The target is a ParE1/3/4 family toxin from Desulfovibrionaceae, or possibly one domain of it. The site is a mostly helical surface that mixes hydrophobic side chains with glutamates and other polar residues.

Target sequence: MAKVVLSPEAIEDILSIHQYILERDGFAQAEAILQRLENKVYSLEKLSLRGKFPDELLDFGNSKIREIQEAPWRIFYYPEKDTIFVLAVLDGRRSMADLLLERLME

The binder is an antibody Fv, with starting sequence: VH: QVQLQQSGPEDVKPGASVKISCKASGYSITDSRLYWNWVKQSPGKGLEWLAHIDSSGITNYNPSLKSRATLTVDKSSSTVYLELRSLTSEDSSVYYCARAKRGIFYYVIDYWGQGTTVTVSS VL: DIVMTQTPSSLPVSLGDQASISCRSSQSLKYSPSYFRLEWYLQKPGQSPKLLIYKASNRFSGVPDRFSGSGSGTDFTLKISRVEAEDLGIYYCFQSDEAPFTFGAGTKLELK

A model of the two together, with the target as the first chain:
């Protein structure tokens, strides 16, 4: 059974999404989005190898970072032994290669 | 150190309005995902969550208030206000302001004011 | 609205007893497997409420380890392993999963 660990940066990503939705759509919608993201992140405990490798990392030889989606957001993670490390939760409309590689080095 | 100081007791007549203040000190009201909550405690009825407001002014109200309440925040004075209108004897209670801190896995009320007693009597 | 049902309403104890307070929600609280947005508060006589437990089982800073929370879904429990005089008061469970947020009716922990 894999354990999911969110990086401090991934936690901040989720809280920023919550704040954005809160300001745009109100508290109820922000809470609903938070629940959807949490459920999707948690699903990695059982289904972590089903995530694809991000297209923007193909040119960098990535064999580690995978993604799953809760549209429009992309959840980036990598498995390590019994642990799933969540690196980022980001809006899928932007290239994220530099950000992902920087967070991985940390 | 975080402190919440509420305005003093109110004795009012039915149909009146009251505006309770809650002044925050010991942190920046604009820094984090903080929510200002109001909680009512009636004799014999325990605690009732009334509403909250964040630093951006986004509010969420318990429907039990029947649109009789307005929360506002004044960033310059670090003060949050609850205005409660059209008071009846059922509004006689202690009203607490309380700070909640939001994380992705929790919404915790970590600091409470001392309470403000409102008495509605004819 | 999520209704939070606490039992018992009054819990008489002797100092040193183990105490157990139950809280049941009218619907399953949404969660990951590791946590629930359920909190426990203690209100001592003449004081404002204070946070004891969050995420159903995490003790807040400064709360003694004789307090423990457990449970999942709709059923949650607060236990006090050895009641001390400073533990007397009214305990409230609170759900922060869905607005309007709601408290249980309270459990008064009191001396026999």
């Amino acid at each position: 059974m894999a354990k999911v660990v969110l990086s401090p940066e991934a936690i901040e990503d989720i809280l920023s999404i919550h704040q954005y939705i809160l300001e745009r759509d109100g508290f109820a919608q922000a809470e609903a989005i938070l629940q959807r993201l949490e459920n999707k992140v948690y699903s990695l405990e059982k289904l972590s190898l089903r995530g694809k490798f991000p297209d923007e990392l193909l040119d960098f030889g990535n064999s580690k970072i995978r993604e799953i989606q809760e549209a429009p957001w992309r959840i980036f993670y990598y498995p390590e032994k019994d642990t799933i490390f969540v690196l980022a939760v980001l809006d899928g409309r932007r290239s994220m290669a530099d950000l992902l590689l920087e967070r991985l080095m940390e | 150190q975080v402190q919440l100081q509420q305005s003093g007791p109110e004795d009012v007549k039915p149909g009146a309005s009251v505006k309770i203040s809650c002044k925050a000190s010991g942190y920046s009201i604009t820094d984090s995902r903080l929510y200002w909550n109001w909680v009512k405690q009636s004799p014999g009825k325990g605690l009732e969550w009334l509403a909250h407001i964040d630093s951006s002014g986004i509010t969420n109200y318990n429907p039990s208030l029947k649109s009789r309440a307005t929360l506002t925040v004044d960033k310059s004075s670090s003060t949050v206000y609850l205005e409660l209108r059209s008071l009846t004897s059922e509004d006689s209670s202690v009203y607490y302001c309380a700070r909640a801190k939001r994380g992705i896995f929790y919404y915790v009320i970590d600091y409470w004011g001392q309470g403000t007693t409102v008495t509605v009597s004819s | 609205d999520i209704v939070m049902t606490q039992t018992p309403s009054s819990l008489p104890v002797s100092l040193g007893d183990q105490a157990s307070i139950s809280c049941r929600s009218s619907q399953s609280l949404k969660y990951s497997p590791s946590y629930f947005r359920l909190e426990w508060y203690l209100q001592k006589p003449g004081q404002s409420p204070k946070l004891l437990i969050y995420k159903a089982s995490n003790r807040f800073s400064g709360v003694p380890d004789r307090f423990s929370g457990s449970g999942s879904g709709t059923d949650f429990t607060l236990k006090i392993s050895r009641v001390e005089a400073e533990d007397l008061g009214i305990y409230y469970c609170f759900q922060s999963d869905e607005a309007p947020f709601t408290f249980g009716a309270g459990t008064k922990l009191e001396l026999k």

Binder residues carry HC (heavy chain) or LC (light chain) and are numbered sequentially along each chain, not by an antibody scheme. Residues without a prefix belong to the target. Each trial edits the baseline, the best design so far. All structures and outcomes here are computed predictions, plausible but untested by experiment.

## Trial 1

For the variant with HC R33S, HC I58Y and HC N60V, binding to the target probably deteriorates sharply. In the baseline, HC R33 in CDR-H1 forms a salt bridge with E12, lies against L15 and hydrogen-bonds to S16. In CDR-H2, HC I58 covers L22 and E23, and HC N60 meets F27. The variant cannot be placed reliably. Serine is probably too short to replace the arginine's contacts, but any of the edits could be responsible.

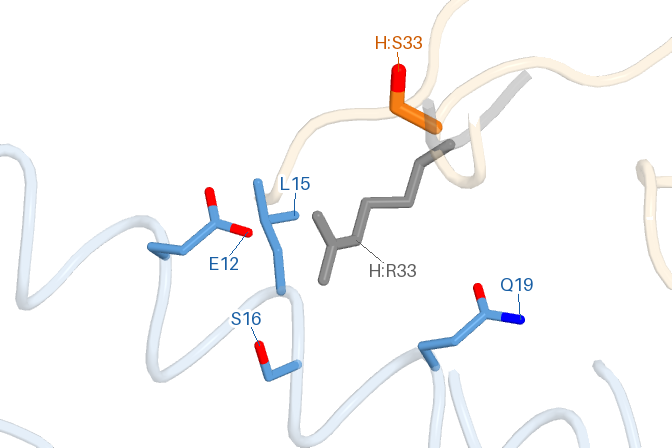
HC R33S overlaid on the baseline pose, with the old side chain gray, the new one orange, and target E12, L15, S16 and Q19 blue. In every panel, a dashed line is a polar contact in that particular model; the text goes by what most predictions agree on, which may be fewer bonds.

## Trial 2

Bottom line on LC K30R with LC Y35F: predicted binding is about the same, so the baseline stays. In CDR-L1, LC R30 loses the lysine's contact with Q35. LC F35 lacks the hydroxyl to bond with E38 and only brushes Y42. Neither original contact appears essential.

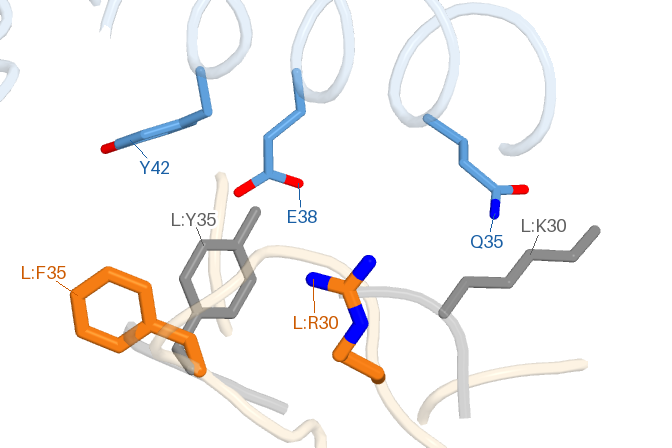
LC K30R and LC Y35F with target Q35, E38 and Y42.

## Trial 3

With HC R102W, predicted binding falls far below the baseline. HC R102 in CDR-H3 rests on L15 and pairs with the charge of E31, whereas the variant has no dependable pose. A rigid, bulky indole may not fit where the flexible arginine does.

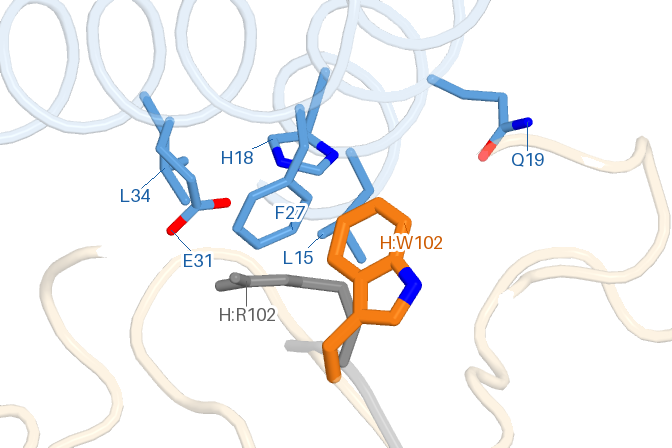
HC R102W overlaid on the baseline pose, among target residues including L15, H18 and E31.

## Trial 4

Should LC Y31H and LC P33Y be adopted, the target is expected to be held more tightly. LC Y31 only grazes Q35 and N39, while the smaller histidine sits against E38 and hydrogen-bonds to it. LC Y33 keeps the proline's contact with Y42 and reaches on to bond with E45. Between them, LC S32 gains a hydrogen bond to E38, though LC K30 leaves Q35. Donors in CDR-L1 seem to suit these glutamates. Both edits enter the baseline, their separate contributions unknown.

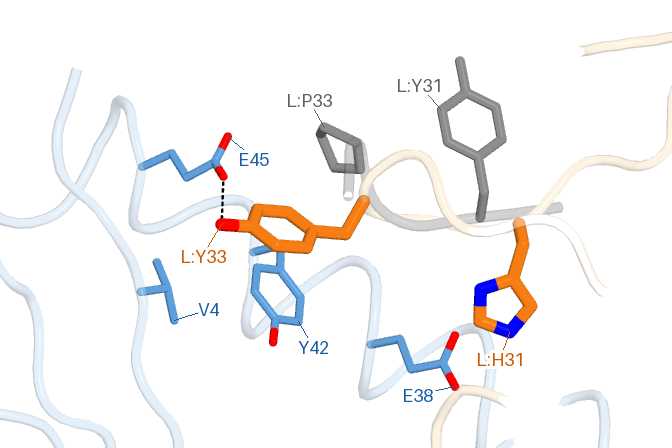
LC P33Y and LC Y31H with target V4, E38, Y42 and E45.

## Trial 5

The model suggests that HC I58V leaves affinity higher than before. Valine, one carbon smaller, keeps the contacts with L22 and E23, and nearby HC S56 now settles against E23. The trim may let CDR-H2 sit closer. The edit is carried forward.

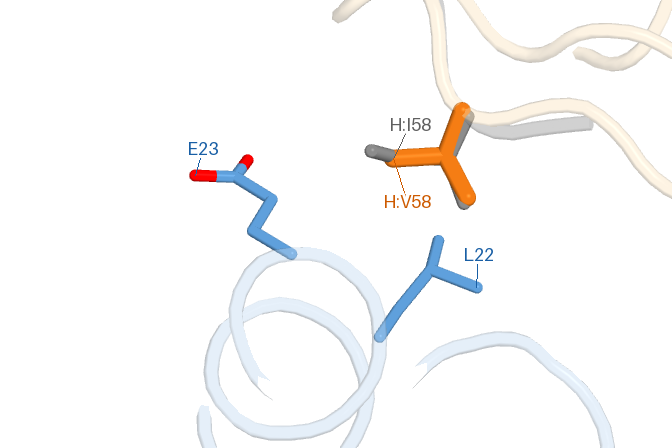
HC I58V with target L22 and E23.

## Trial 6

Here's the takeaway for HC S56N, HC G103S and LC S34G: predicted binding deteriorates. HC N56 hydrogen-bonds to E23 where serine simply rests against it. HC position 103 skims L15 either way, and LC position 34 remains without a lasting contact. HC I104 gains L34, but HC D54 loses L22, HC V58 loses E23 and HC R102 no longer leans on H18. These losses may outweigh the new bond, and none of the edits is kept.

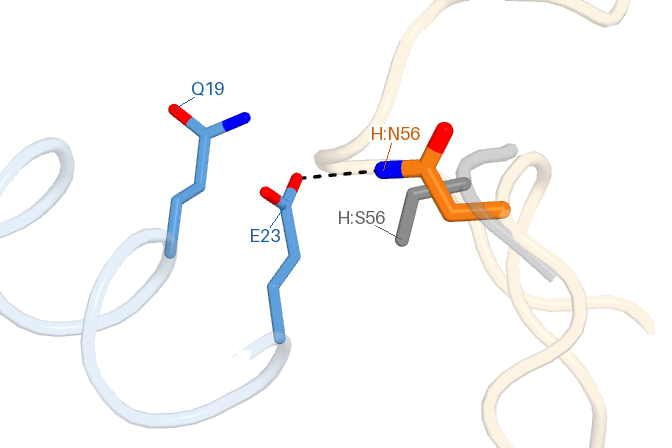
HC S56N with target Q19 and E23.

## Trial 7

For the variant with HC S32N, HC F105S and LC S34G, binding probably stays about level. HC N32 gains a contact with Q19, while HC S105 gives up the ring's packing against L6 and Y42 and just grazes E38. LC position 34 again makes no stable contact. Gain and loss may cancel, or both may be small. The baseline stands.

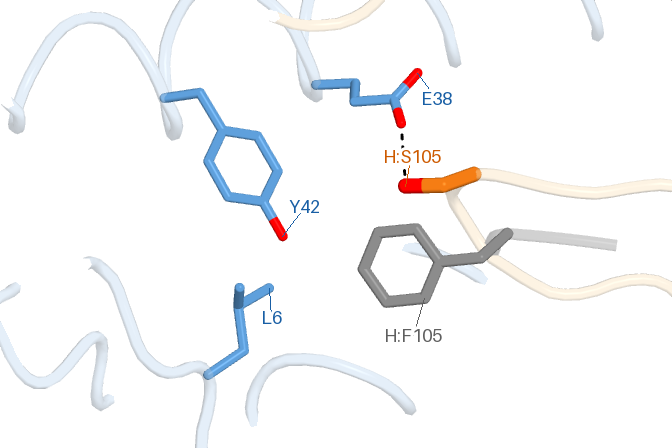
HC F105S with target L6, E38 and Y42.

## Trial 8

Bottom line on HC F105S alone: modelled binding is essentially unaffected. Here the serine hydrogen-bonds to E38, which may offset the lost packing against L6 and Y42. This CDR-H3 position does not seem to need a ring, although the baseline keeps phenylalanine.

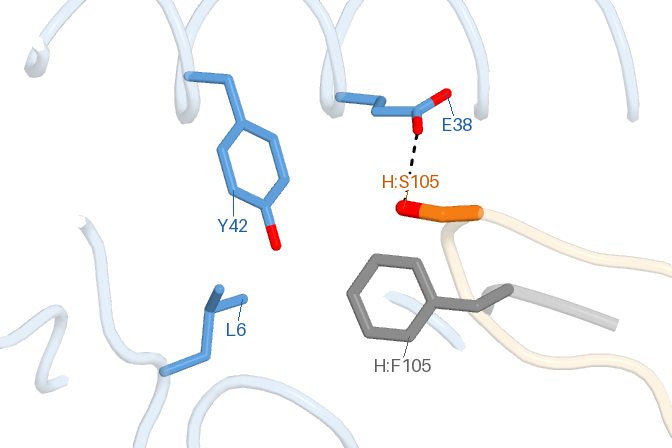
The single edit HC F105S beside target L6, E38 and Y42.

## Trial 9

With HC S56Y, predicted binding deteriorates relative to the baseline. Tyrosine touches Q19 as well as E23, but HC D54 comes away from L22. The larger residue may displace its own loop, so added contact need not mean a better fit.

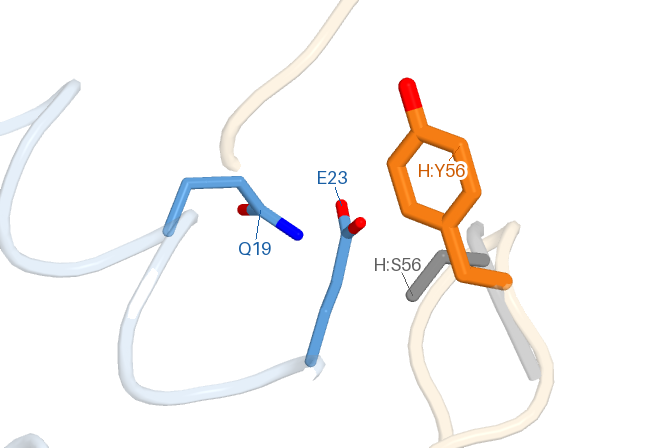
HC S56Y with target Q19 and E23.

## Trial 10

Should LC H31L and LC Y33K be adopted, the target is expected to be held far more weakly. In this comparison, the baseline's LC H31 and LC Y33 only brush E38 and E45, so their earlier hydrogen bonds are uncertain. Leucine grazes Q35 and N39, and lysine grazes M1 and E45 without forming a salt bridge. Heavy-chain contacts with L22, E23 and H18 also drop out, suggesting a shift of the whole Fv.

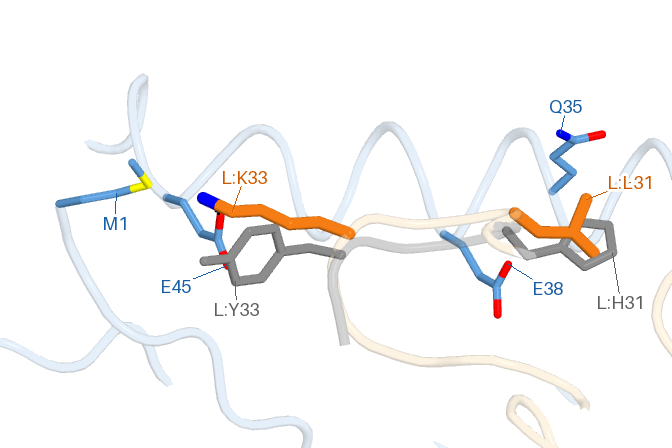
LC Y33K and LC H31L with target M1, Q35, E38 and E45.

## Trial 11

The model suggests that HC N60L leaves affinity lower than before. Leucine meets F27 as asparagine does, but LC A99 loses F27 and HC D54 loses L22. A hydrophobic residue looks natural beside an aromatic ring, yet this one may unsettle its neighbours.

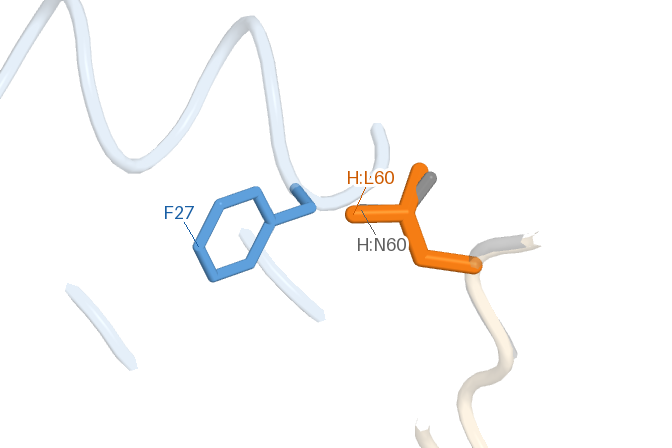
HC N60L with target F27.

## Trial 12

Here's the takeaway for LC P100S: computed binding holds roughly steady, and proline stays. Neither residue at this CDR-L3 position engages the target consistently. HC R102 loses a hydrogen bond to H18, apparently at little cost.

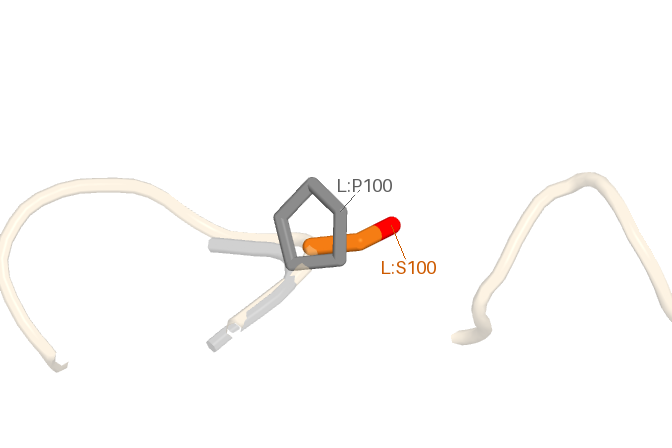
LC P100S, with no target residue near enough to draw.

## Trial 13

For the variant with HC Y35L and HC F105W, binding probably deteriorates greatly. In the baseline, HC Y35 in CDR-H1 lies across L22 and F27, and HC F105 meets L6 and Y42. No trustworthy pose emerges for the variant. Losing the first ring, enlarging the second, or both could be the cause.

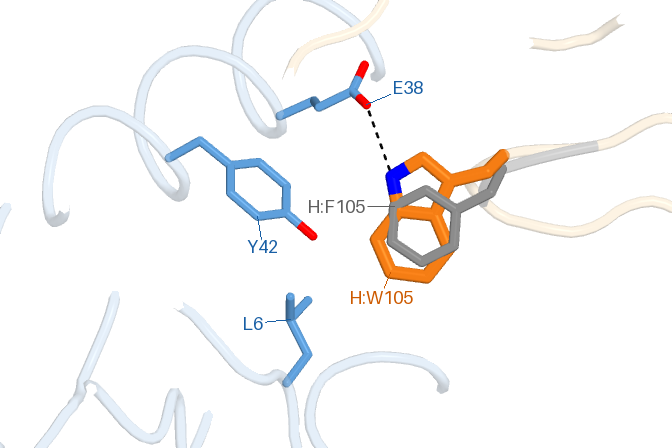
HC F105W with target L6, E38 and Y42.

## Trial 14

Bottom line on HC V58I, LC H31D and LC Y35N: much poorer predicted binding. HC I58 still touches L22 and E23 but reverses a favorable edit. LC D31 loses the histidine's light touch on E38, perhaps through charge repulsion. LC N35 bonds to E38, where the tyrosine now has no stable contact. Elsewhere, contacts form with Q35 and E38, while heavy-chain contacts with L22, E23 and H18 are lost. The edits' effects cannot be separated.

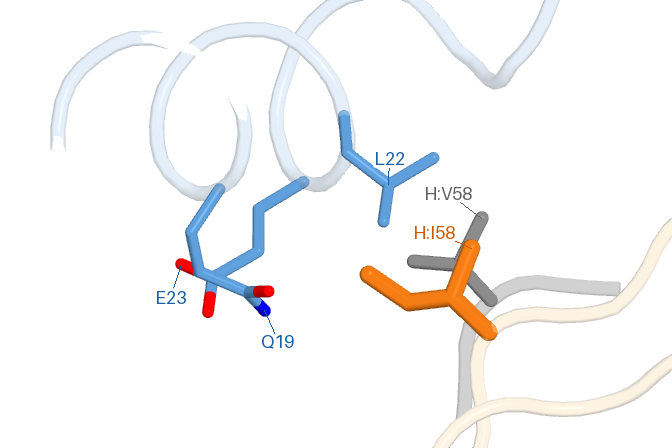
HC V58I with target Q19, L22 and E23.

## Trial 15

With HC N60G, predicted binding drops steeply from the baseline. Glycine has no side chain to offer F27 and may loosen CDR-H2. HC D54 also loses L22, and HC R102 its bond to H18. As leucine fares poorly too, asparagine's combination of size and polarity seems to matter.

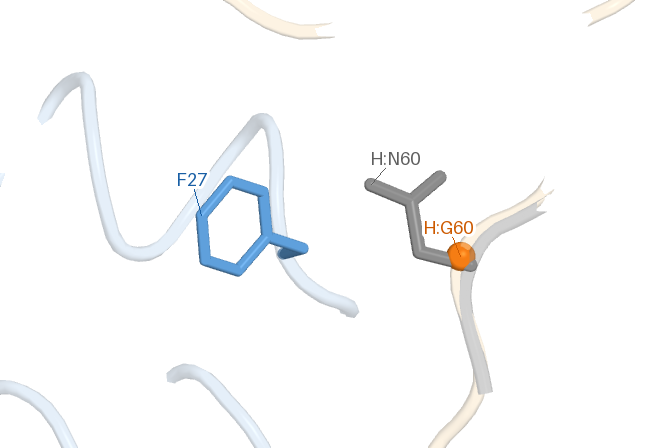
HC N60G with target F27.

## Trial 16

Should HC R33Y, HC D54S and HC R102L be adopted, the target is expected to be held more tightly. HC Y33 replaces the salt bridge to E12 with a hydrogen bond and lies along E12, L15, S16 and Q19. HC S54 gives up the aspartate's bond to Q19 and only skims L22, but HC S56 now bonds to Q19 and E23. HC L102 trades the arginine's polar links to H18 and E31 for packing against both L15 and H18.

The HC F105 backbone also gains a bond to E38, while HC N60 and LC A99 leave F27. Better coverage of the helix around L15 may repay the lost salt bridges, though no single edit can take the credit. All three enter the baseline.

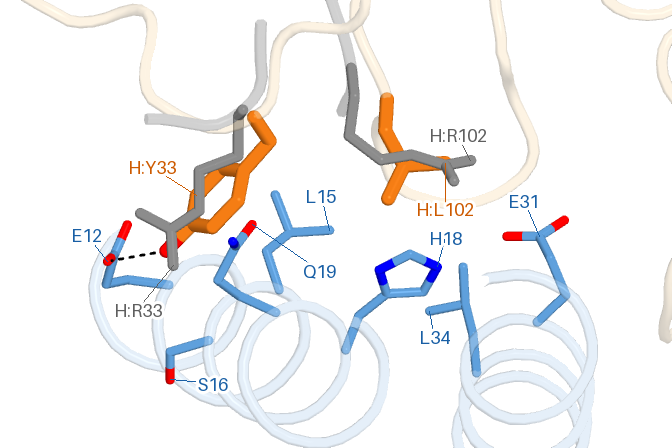
HC R33Y and HC R102L among target residues including E12, L15, H18, Q19 and E31.

## Trial 17

The model suggests that HC Y33R with LC R37N leaves affinity far lower than before. The edits remove the tyrosine lying along the helix and the LC R37 salt bridge, which is now to E31 rather than E38 as at the start. The variant cannot be positioned with confidence. Since earlier baselines tolerate HC R33, suspicion falls on LC R37N, but arginine may also fit badly among its new heavy-chain neighbours.

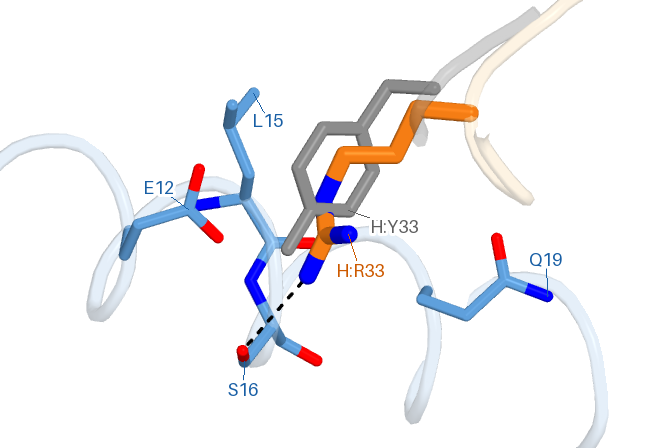
HC Y33R with target E12, L15, S16 and Q19.

## The resulting design

The best design comes from trial 16 and carries HC R33Y, HC D54S, HC I58V, HC R102L, LC Y31H and LC P33Y. It is predicted to bind far better than the start, with a confidently modelled interface.

Final sequence: VH: QVQLQQSGPEDVKPGASVKISCKASGYSITDSYLYWNWVKQSPGKGLEWLAHISSSGVTNYNPSLKSRATLTVDKSSSTVYLELRSLTSEDSSVYYCARAKLGIFYYVIDYWGQGTTVTVSS VL: DIVMTQTPSSLPVSLGDQASISCRSSQSLKHSYSYFRLEWYLQKPGQSPKLLIYKASNRFSGVPDRFSGSGSGTDFTLKISRVEAEDLGIYYCFQSDEAPFTFGAGTKLELK

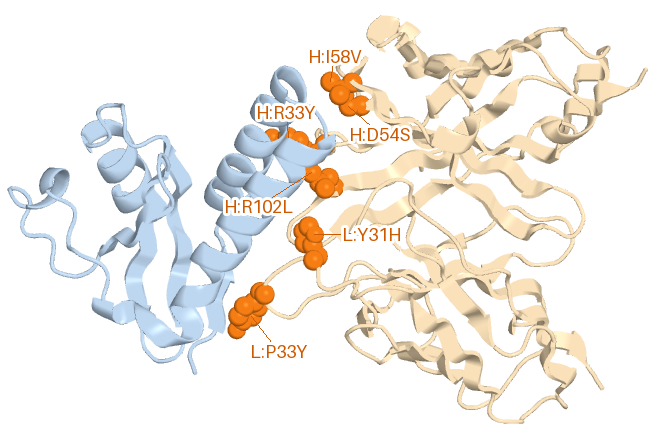
The final complex, with the target pale blue, the binder pale orange and side chains that differ from the start as orange spheres.

## What the target wants

Along the helix from I11 to E23, the predictions favor broad packing: tyrosine at HC 33, and aliphatic residues at HC 102 and HC 104 around L15. Near Q19, L22 and E23, they favor compact residues, namely HC S56 and HC V58. F27 is surrounded by the rings of HC Y35, HC H52, HC Y107 and LC F101, none tested alone. Asparagine is the preferred residue tried at HC 60, although its F27 contact is absent from the final model.

From E31 to E45, the predictions favor hydrogen-bond donors: LC H31 and LC S32 toward E38, and LC Y33 reaching across Y42 to E45, with the positive charge of LC R37 facing E31. HC 105 accepts either phenylalanine or serine.

They disfavor tryptophan at HC 102, tyrosine at HC 56, and leucine or glycine at HC 60. On the weaker evidence of combined edits, they also argue against serine at HC 33, leucine or aspartate at LC 31, lysine at LC 33, and removing HC Y35 or LC R37.